# Designing an antibody against nucleoid-associated protein EOP11_16535

A glycine flanked by two others marks this site on the bacterial protein EOP11_16535. Their loop lies among strands and helices bearing charged residues and methionines.

Target: MRRGGGGGGGGMGNMQQLMQQAKQMQQKMEQMQAELATKTVEGAAGGGAVKAVVSGKQELISLVIAPEALEGADAEMLSDMVKGAVNEALRKSLELQNSMMGGAMGGMSLPPGLF

Starting antibody Fv: VH: EVQLQESGPSLVKPSQTLSLTCSVTGDSITSHFWSWIRKFPGNKLEYMGYIATGGSTDYHPSLKSRISITRDTSKNQYYLQLNSVTTEDTATYYCARDRFYYWGQGTSVTVSS VL: DIVLTQSPATLSVTPGDSVSLSCRASQSIYKLLHWYQQKSHESPRLLIKYATRLESGIPSRFSGSGSGTDFTLSINSVETEDFGMYFCQQVYENPYTFGGGTKLEIK

A model of the two together, with the target as the first chain:
């Protein structure tokens, strides 16, 4: 905290400025997290036979399977399509998060080691 | 039944934007994923990308910097824009519905001075 | 990108012959592969969906087999209408890539 003990306020002034920067970054991160929760991305497999919708916070919101995809499908093939669709949506959710994090952090100074 | 029909210019000059339309009948454009695919001279097929039911897109990585797929749900149409074309973009362009059971007849595009 | 390698590039046969066309994927795509026929100046025609399922309206002389990385399209007793290009397409993940094609031609 304070360098040089209780002799002066100069060391506290530097620490308070760092704490204000950390608070501003925390507020930006909270705003980003709230915004991500309202956004969605889509993934698909089987050429669209299975579609997944995932939030910006990587939560699966919906999964739609075309009725025609069930004709003659075994459980393994259907499971593989679901896995493919969900994983594609999750990758897009991560890309969205990275894009918004890059934009939010572009105007801020980051403390060393935060990343 | 479901029909897809490509339309647009057959000749585009290098560095210009290629713009194509796919008109869909017999189905709602918001019910499926819709794709663009092209076939080069020499019979090579390339999957270009799609527009999803909610309007989001996903493109082949090699085209991502210059491709755009959009739609107009009131006209039941979707579109391809390919920027900064070169002679290497000369191909027959197809629209196709998801799962690829339905294809348009194709439209031939030549990129030449 | 998932690479599909088709072989042979060209297959010359006499009507009545039986043939097999190969498609090999660079990674497992399970059974998520389609086979198409394309004749000159036509759109691709879906023959086999999901590696083994014959599409409605396609003659039963066409069949598909395989899973994982190795796939085969078979034509039992080739007819004159069967000559043309044949493509495989993976439908496991975007971009939904195609093989380079096999040309089936009359000997």
């Amino acid at each position: 905290m304070r360098r040089g003990g209780g002799g002066g306020g100069g060391g506290m002034g530097n620490m308070q400025q760092l704490m204000q920067q950390a608070k501003q970054m925390q507020q930006k991160m909270e705003q980003m997290q709230a915004e991500l929760a309202t956004k969605t991305v889509e993934g698909a497999a089987g050429g669209g036979a299975v579609k997944a919708v995932v939030s910006g916070k990587q939560e699966l919101i919906s999964l739609v399977i075309a009725p025609e995809a069930l004709e003659g499908a075994d459980a393994e093939m259907l499971s593989d399509m679901v896995k493919g669709a969900v994983n594609e949506a999750l990758r897009k959710s991560l890309e969205l998060q990275n894009s918004m994090m890059g934009g939010a952090m572009g105007g801020m100074s980051l403390p060393p080691g935060l990343f | 039944e479901v029909q897809l029909q490509e339309s647009g210019p057959s000749l585009v000059k290098p560095s210009q934007t290629l713009s194509l339309t796919c008109s869909v009948t017999g189905d709602s454009i918001t019910s499926h994923f819709w794709s663009w695919i092209r076939k080069f001279p020499g019979n090579k097929l390339e999957y270009m990308g799609y527009i999803a039911t909610g309007g989001s897109t996903d493109y082949h990585p090699s085209l991502k910097s210059r491709i755009s797929i959009t739609r107009d749900t009131s006209k039941n149409q979707y579109y391809l824009q390919l920027n900064s074309v070169t002679t290497e973009d000369t191909a027959t362009y197809y629209c196709a519905r998801d799962r690829f059971y339905y294809w348009g007849q194709g439209t031939s595009v030549t990129v030449s001075s | 990108d998932i690479v599909l390698t088709q072989s042979p590039a060209t297959l010359s046969v006499t009507p009545g012959d039986s043939v097999s066309l190969s498609c090999r994927a660079s990674q497992s795509i399970y059974k998520l592969l389609h086979w198409y026929q394309q004749k000159s100046h036509e759109s691709p025609r879906l023959l086999i969906k999901y590696a083994t399922r014959l599409e409605s309206g396609i003659p039963s002389r066409f069949s598909g087999s395989g899973s994982g990385t190795d796939f085969t399209l078979s034509i039992n007793s080739v007819e004159t209408e069967d000559f043309g290009m044949y493509f495989c397409q993976q439908v496991y993940e975007n971009p939904y890539t195609f093989g380079g094609g096999t040309k089936l031609e009359i000997k």

Structures and outcomes here are all computed, and no experiment supports any statement about binding. HC and LC denote the antibody's heavy and light chains, each numbered sequentially. Each design is compared with the template, the best so far, which changes only where stated.

## LC asparagine 94 to histidine

Asn94 in CDR-L3 grazes target Glu88. Does a ring change anything?

Result: The design scores level with the template. Histidine stays just as peripheral.

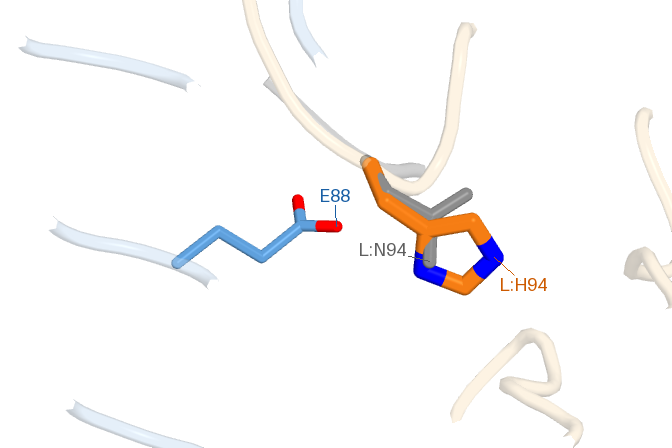
LC asparagine 94 (gray, old) to histidine (orange, new) beside target Glu88 (blue). The close-ups each come from a single predicted structure, whose polar contacts are dashed; only those that persist from model to model count as bonds in the text.

## LC valine 91 to alanine

Val91 in CDR-L3 packs against target Gly46, and their backbones hydrogen-bond. Will a methyl group do?

Result: It ranks far worse, with no reliable pose. Valine's branches probably help seat the backbone against the loop.

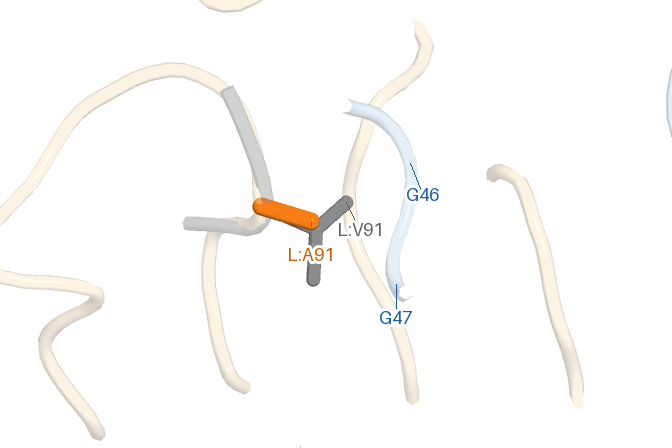
LC valine 91 to alanine, with target Gly46 and Gly47.

## LC valine 91 to serine

Can a hydroxyl serve where valine meets target Gly46?

Result: Serine scores far below the template and yields no dependable pose. Both small replacements suggest that nonpolar bulk matters here.

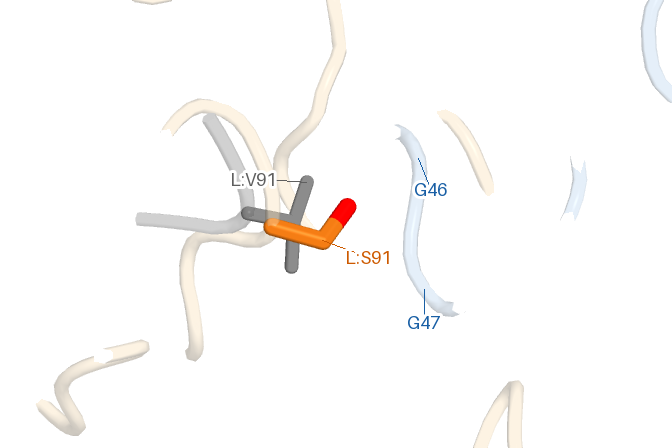
LC valine 91 to serine, with target Gly46 and Gly47.

## LC arginine 53 to histidine

Arg53 in CDR-L2 hydrogen-bonds to the backbone of target Glu71 and Gly72, resting on the latter. What if it shortens?

Result: The ranking holds steady. His53 packs on Glu71, and new contacts elsewhere, including LC Tyr92 with target Asp80, may offset the lost bonds.

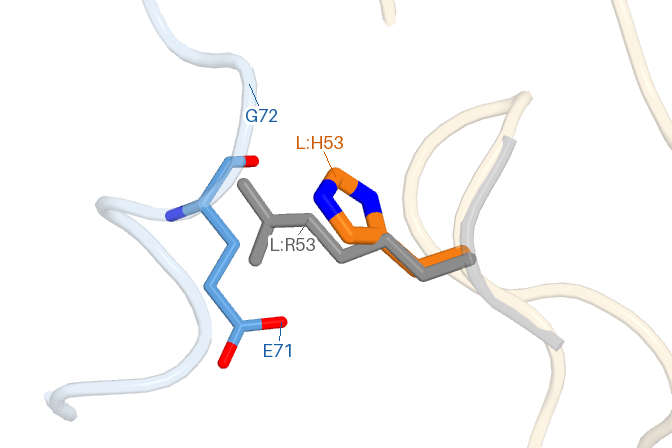
LC arginine 53 to histidine near target Glu71 and Gly72, old binder overlaid on the new pose.

## HC phenylalanine 100 to leucine, LC tyrosine 92 to histidine

Phe100 in CDR-H3 brushes target Gly47; Tyr92 in CDR-L3 brushes Ala45 and Asp80. Do such light contacts matter?

Result: The pair ranks worse, its pose uncertain. Those faint contacts explain little, and neither mutation is isolated.

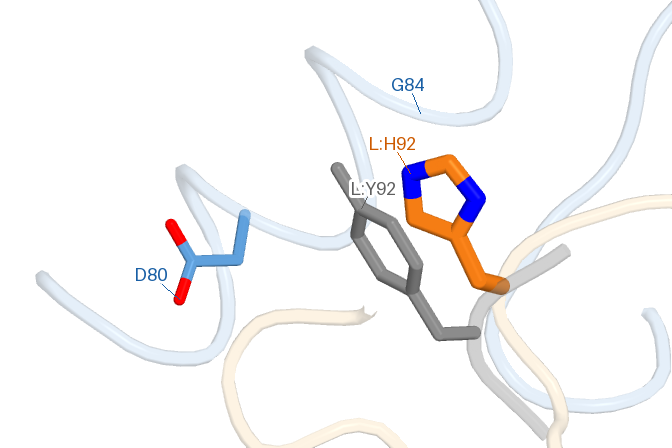
LC tyrosine 92 to histidine, with target Asp80 and Gly84.

## HC aspartate 98 to lysine, LC tyrosine 30 to histidine

Asp98 in CDR-H3 skims target Gly47 and Gly48, while Tyr30 in CDR-L1 leans on Asp80. What follows a charge reversal and a smaller ring?

Result: This design falls far below the template, without a trustworthy pose. Repulsion from target Lys51 or reduced packing could be responsible.

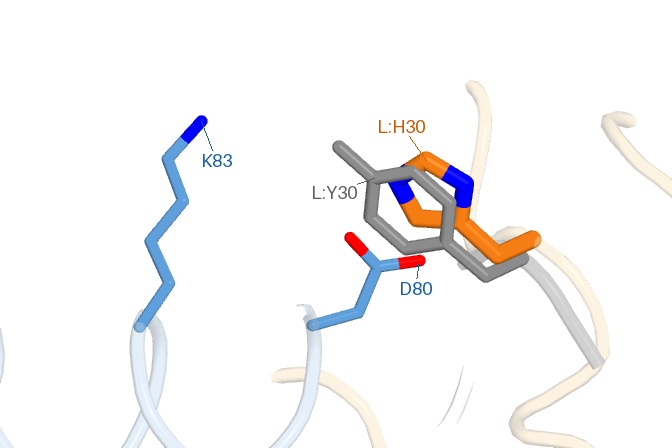
LC tyrosine 30 to histidine near target Asp80 and Lys83, overlaid on the earlier pose.

## HC arginine 99 to aspartate, LC leucine 32 to lysine

Arg99 in CDR-H3 bonds backbone to backbone with target Gly47, packs on Ala49 and salt-bridges Glu68. Leu32 in CDR-L1 contacts Met77 and Met81. How do the new charges fare?

Result: They rank worse, and no clear pose emerges. Lysine plausibly suits the greasy methionines poorly, though aspartate may contribute.

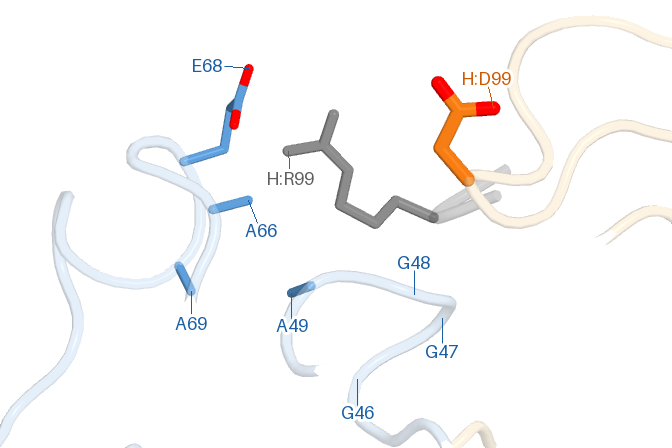
HC arginine 99 to aspartate, with target Gly47, Ala49, Glu68 and neighbors.

## HC arginine 99 to glycine, LC tyrosine 92 to arginine

Arg99 pairs with target Glu68, whereas Tyr92 hardly reaches Asp80. What happens when one chain loses an arginine and the other gains one?

Result: The design scores above the template and replaces it, carrying both mutations forward. Gly99 keeps the backbone bond to Gly47, and Arg92 salt-bridges Asp80. HC Phe33 and LC Tyr30 add packing on target Gly43 and Glu76, respectively. The new bridge may help, but credit cannot be divided.

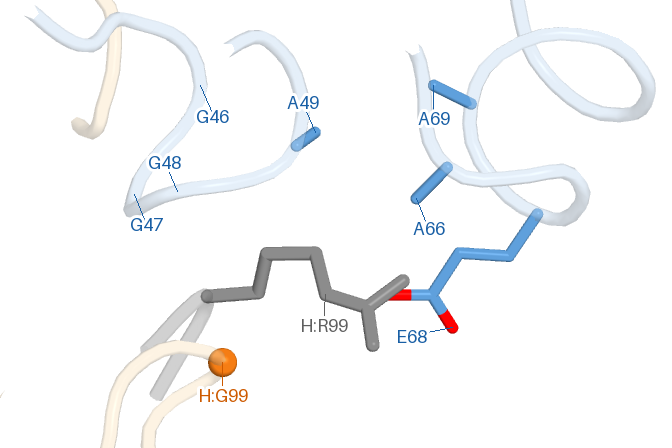
HC arginine 99 to glycine, with target Gly47, Ala49, Glu68 and neighbors.

## HC aspartate 58 to proline, LC leucine 32 to tryptophan

Asp58 in CDR-H2 now salt-bridges target Arg91 and touches Lys92, near the like-charged Glu88. Leu32 meets the methionines. Will two rings fit?

Result: The design ranks far worse and lacks a credible pose. Proline removes a charge and constrains the backbone, while tryptophan may crowd the methionines; either could be costly.

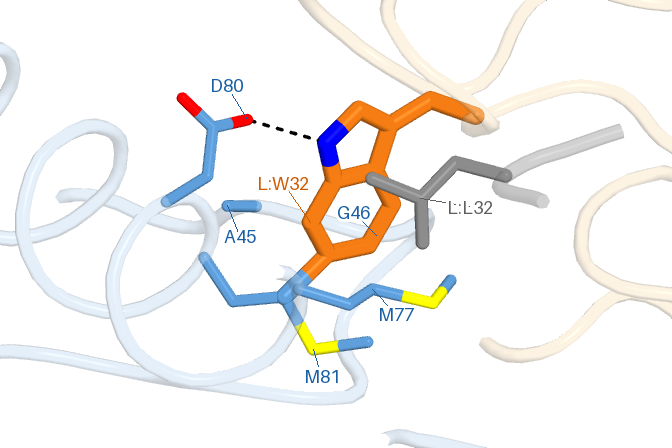
LC leucine 32 to tryptophan, with target Met77, Asp80, Met81 and neighbors.

## HC alanine 52 to lysine

Ala52 in CDR-H2 sits against target Glu42. What does an opposite charge bring?

Result: Lysine scores far below alanine, with no convincing pose. Space may be too tight, and target Lys92 could repel it.

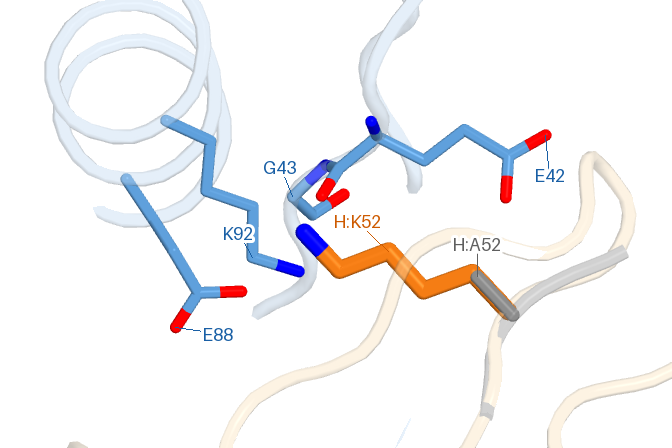
HC alanine 52 to lysine near target Glu42 and Lys92, overlaid on the earlier pose.

## LC leucine 32 to methionine

How does a flexible chain compare with leucine against target Met77 and Met81?

Result: The two rank about equally. Met32 keeps that packing and also reaches Asp80, consistent with its similar size and nonpolar character.

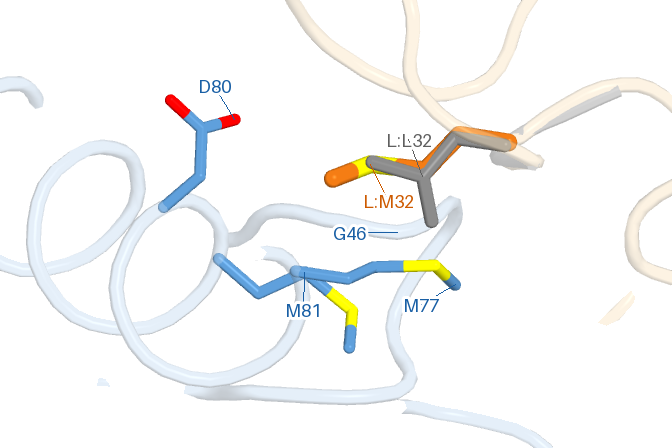
LC leucine 32 to methionine, with target Gly46, Met77, Asp80 and Met81.

## HC threonine 53 to alanine

Thr53 in CDR-H2 hydrogen-bonds to target Glu42 through both backbone and side chain. What does removing its hydroxyl do?

Result: Alanine ranks better and joins the template. It scarcely touches Glu42, but HC Ser56 now bonds to that glutamate, HC Phe33 packs on it, and HC Tyr50 packs on target Glu88. The smaller residue may let its neighbors settle closer.

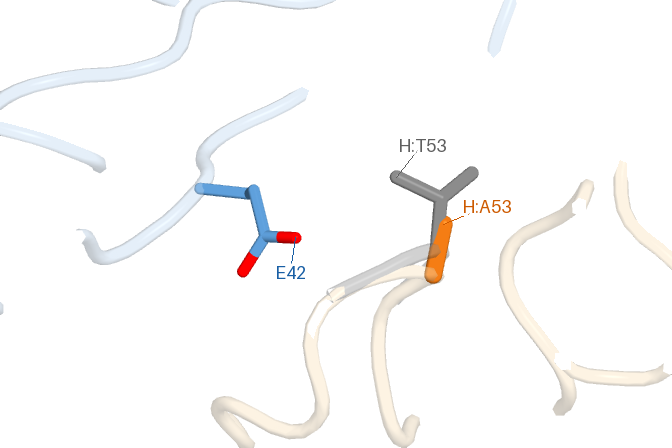
HC threonine 53 to alanine, with target Glu42.

## LC asparagine 94 to histidine, in the current template

Asn94 still only grazes target Glu88. How does histidine fare in this background?

Result: This time it scores above the template and is kept. Its contact remains marginal, leaving the gain unexplained.

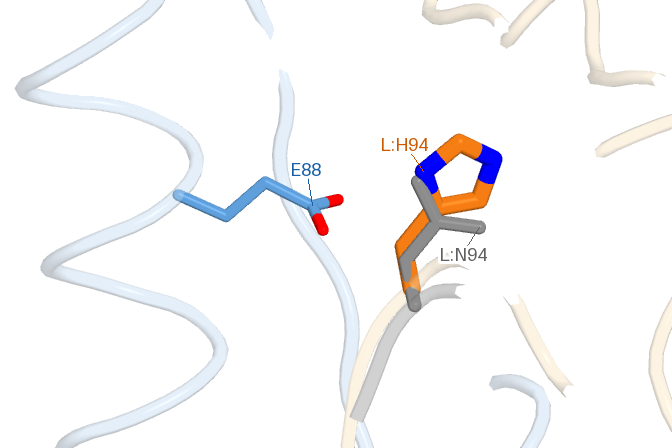
LC asparagine 94 to histidine, with target Glu88.

## LC leucine 32 to tyrosine

Can a phenol ring take leucine's place on target Met77 and Met81?

Result: Tyrosine ranks worse. It keeps the packing and adds a hydrogen bond to Met77's backbone, so lost contacts are no explanation. A rigid ring may fit less comfortably than leucine or methionine.

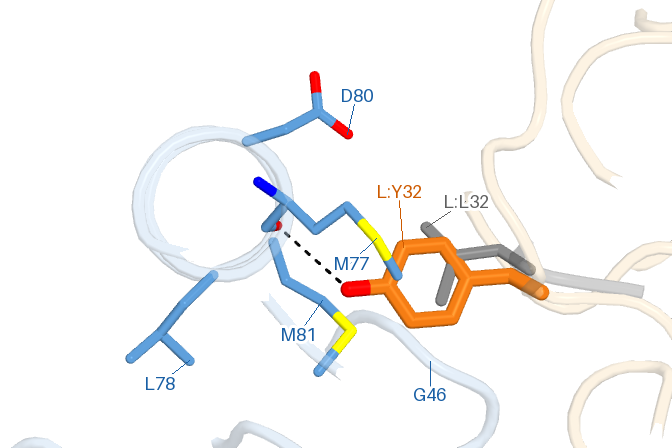
LC leucine 32 to tyrosine, with target Met77, Met81 and neighbors.

## LC lysine 49 to asparagine, LC arginine 92 to histidine

Framework Lys49 salt-bridges target Glu68, as Arg92 does Asp80. Can polar, largely neutral residues substitute?

Result: The design scores below the template. Asn49 has no lasting contact, His92 hydrogen-bonds to Asp80, and LC Arg53 stops packing on target Glu71. Losing the salt bridges probably hurts, in unknown shares.

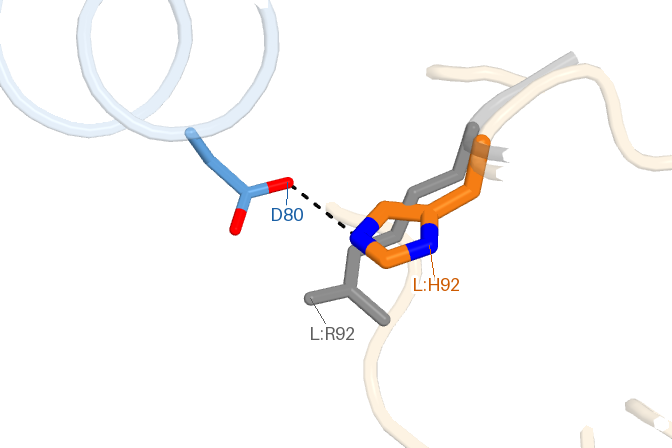
LC arginine 92 to histidine, with target Asp80.

## HC glycine 99 to glutamate

Gly99 holds target Gly47 through its backbone. What does an acidic side chain change?

Result: The ranking hardly moves. The backbone bond survives although Glu99 approaches target Glu68, suggesting that the main chain matters most here.

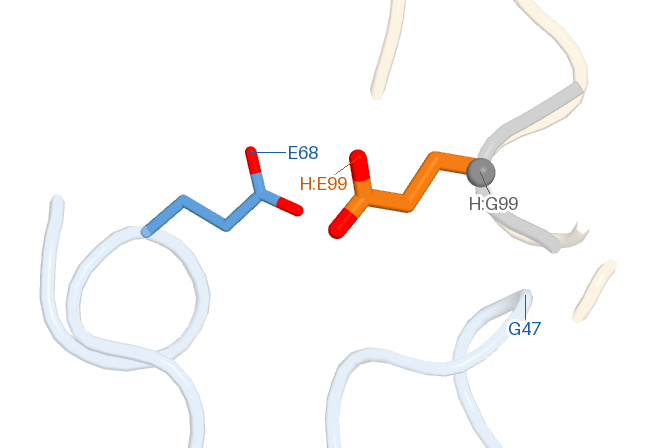
HC glycine 99 to glutamate, with target Gly47 and Glu68.

## HC tyrosine 50 to histidine

Tyr50 in CDR-H2 hydrogen-bonds to target Glu88, Lys92 and the Glu42 backbone, and packs on Glu88. Is a shorter ring enough?

Result: Histidine ranks far worse. It makes no stable contact, and HC Phe33 loses target Gly43 and Lys51, although HC Asp58 gains a bridge to Lys92. Tyrosine's reach apparently links the target's strand and helix.

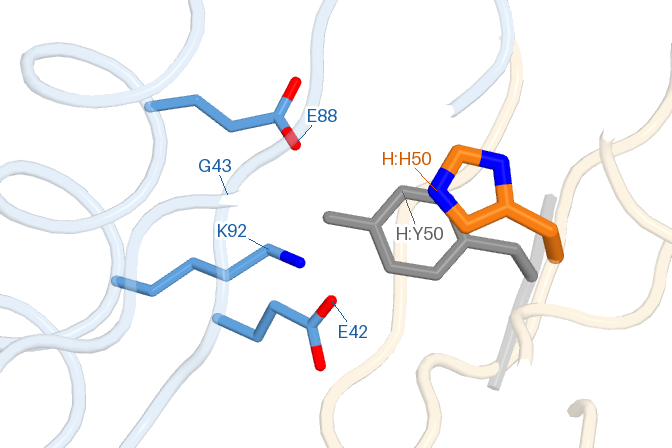
HC tyrosine 50 to histidine, with target Glu42, Gly43, Glu88 and Lys92.

## HC tyrosine 50 to lysine, HC aspartate 98 to tyrosine

Tyr50 has those same bonds, and Asp98 now salt-bridges target Lys51. Can a charge and a ring replace them?

Result: The pair scores far below the template, with no reliable pose. Losing either the hydroxyl's network or the bridge could explain it.

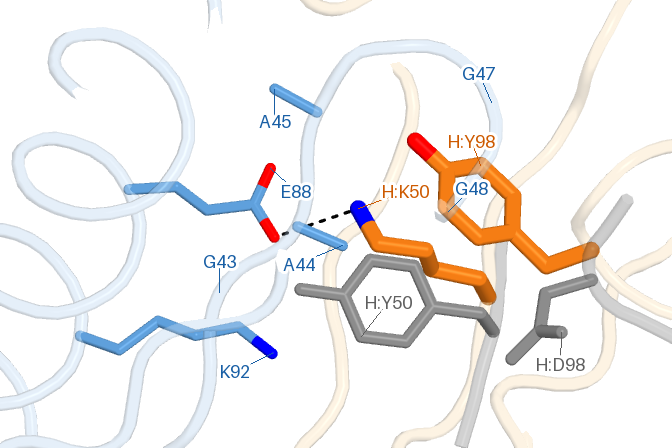
HC tyrosine 50 to lysine and aspartate 98 to tyrosine, with target Gly47, Glu88, Lys92 and neighbors.

## What this target wants

The best design carries HC Ala53 and Gly99 with LC Arg92 and His94. It ranks far better than the start, with a confidently predicted interface.

Final antibody: VH: EVQLQESGPSLVKPSQTLSLTCSVTGDSITSHFWSWIRKFPGNKLEYMGYIAAGGSTDYHPSLKSRISITRDTSKNQYYLQLNSVTTEDTATYYCARDGFYYWGQGTSVTVSS VL: DIVLTQSPATLSVTPGDSVSLSCRASQSIYKLLHWYQQKSHESPRLLIKYATRLESGIPSRFSGSGSGTDFTLSINSVETEDFGMYFCQQVREHPYTFGGGTKLEIK

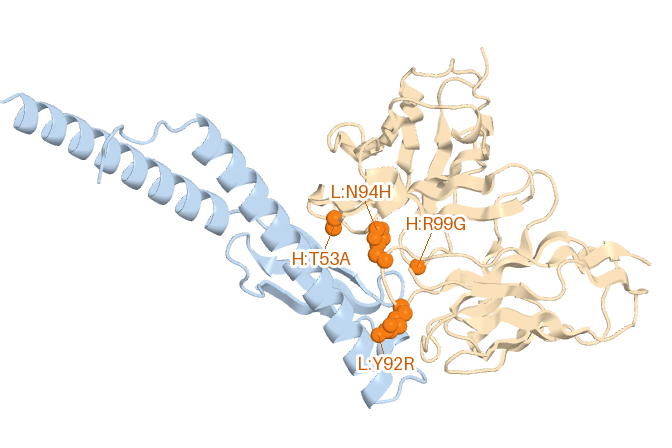
The final complex, target pale blue and binder pale orange, with changed side chains as orange spheres.

The predictions favor backbone hydrogen bonds to the target's glycine loop from HC position 99 and LC Val91, whose branched side chain also packs there. Against the target's Glu42 strand, they favor small residues at HC 52 and 53, with HC Tyr50 reaching across to Glu88 and Lys92. Target Met77 and Met81 suit leucine or methionine at LC 32.

Complementary charges surround these contacts: LC Arg92 with target Asp80, LC Lys49 with Glu68, HC Asp98 with Lys51, and HC Asp58 with Arg91. Their individual worth is uncertain, since each was changed only alongside another mutation.

The predictions discourage shrinking LC Val91, replacing HC Tyr50, and placing lysine at HC 52 or an aromatic ring at LC 32.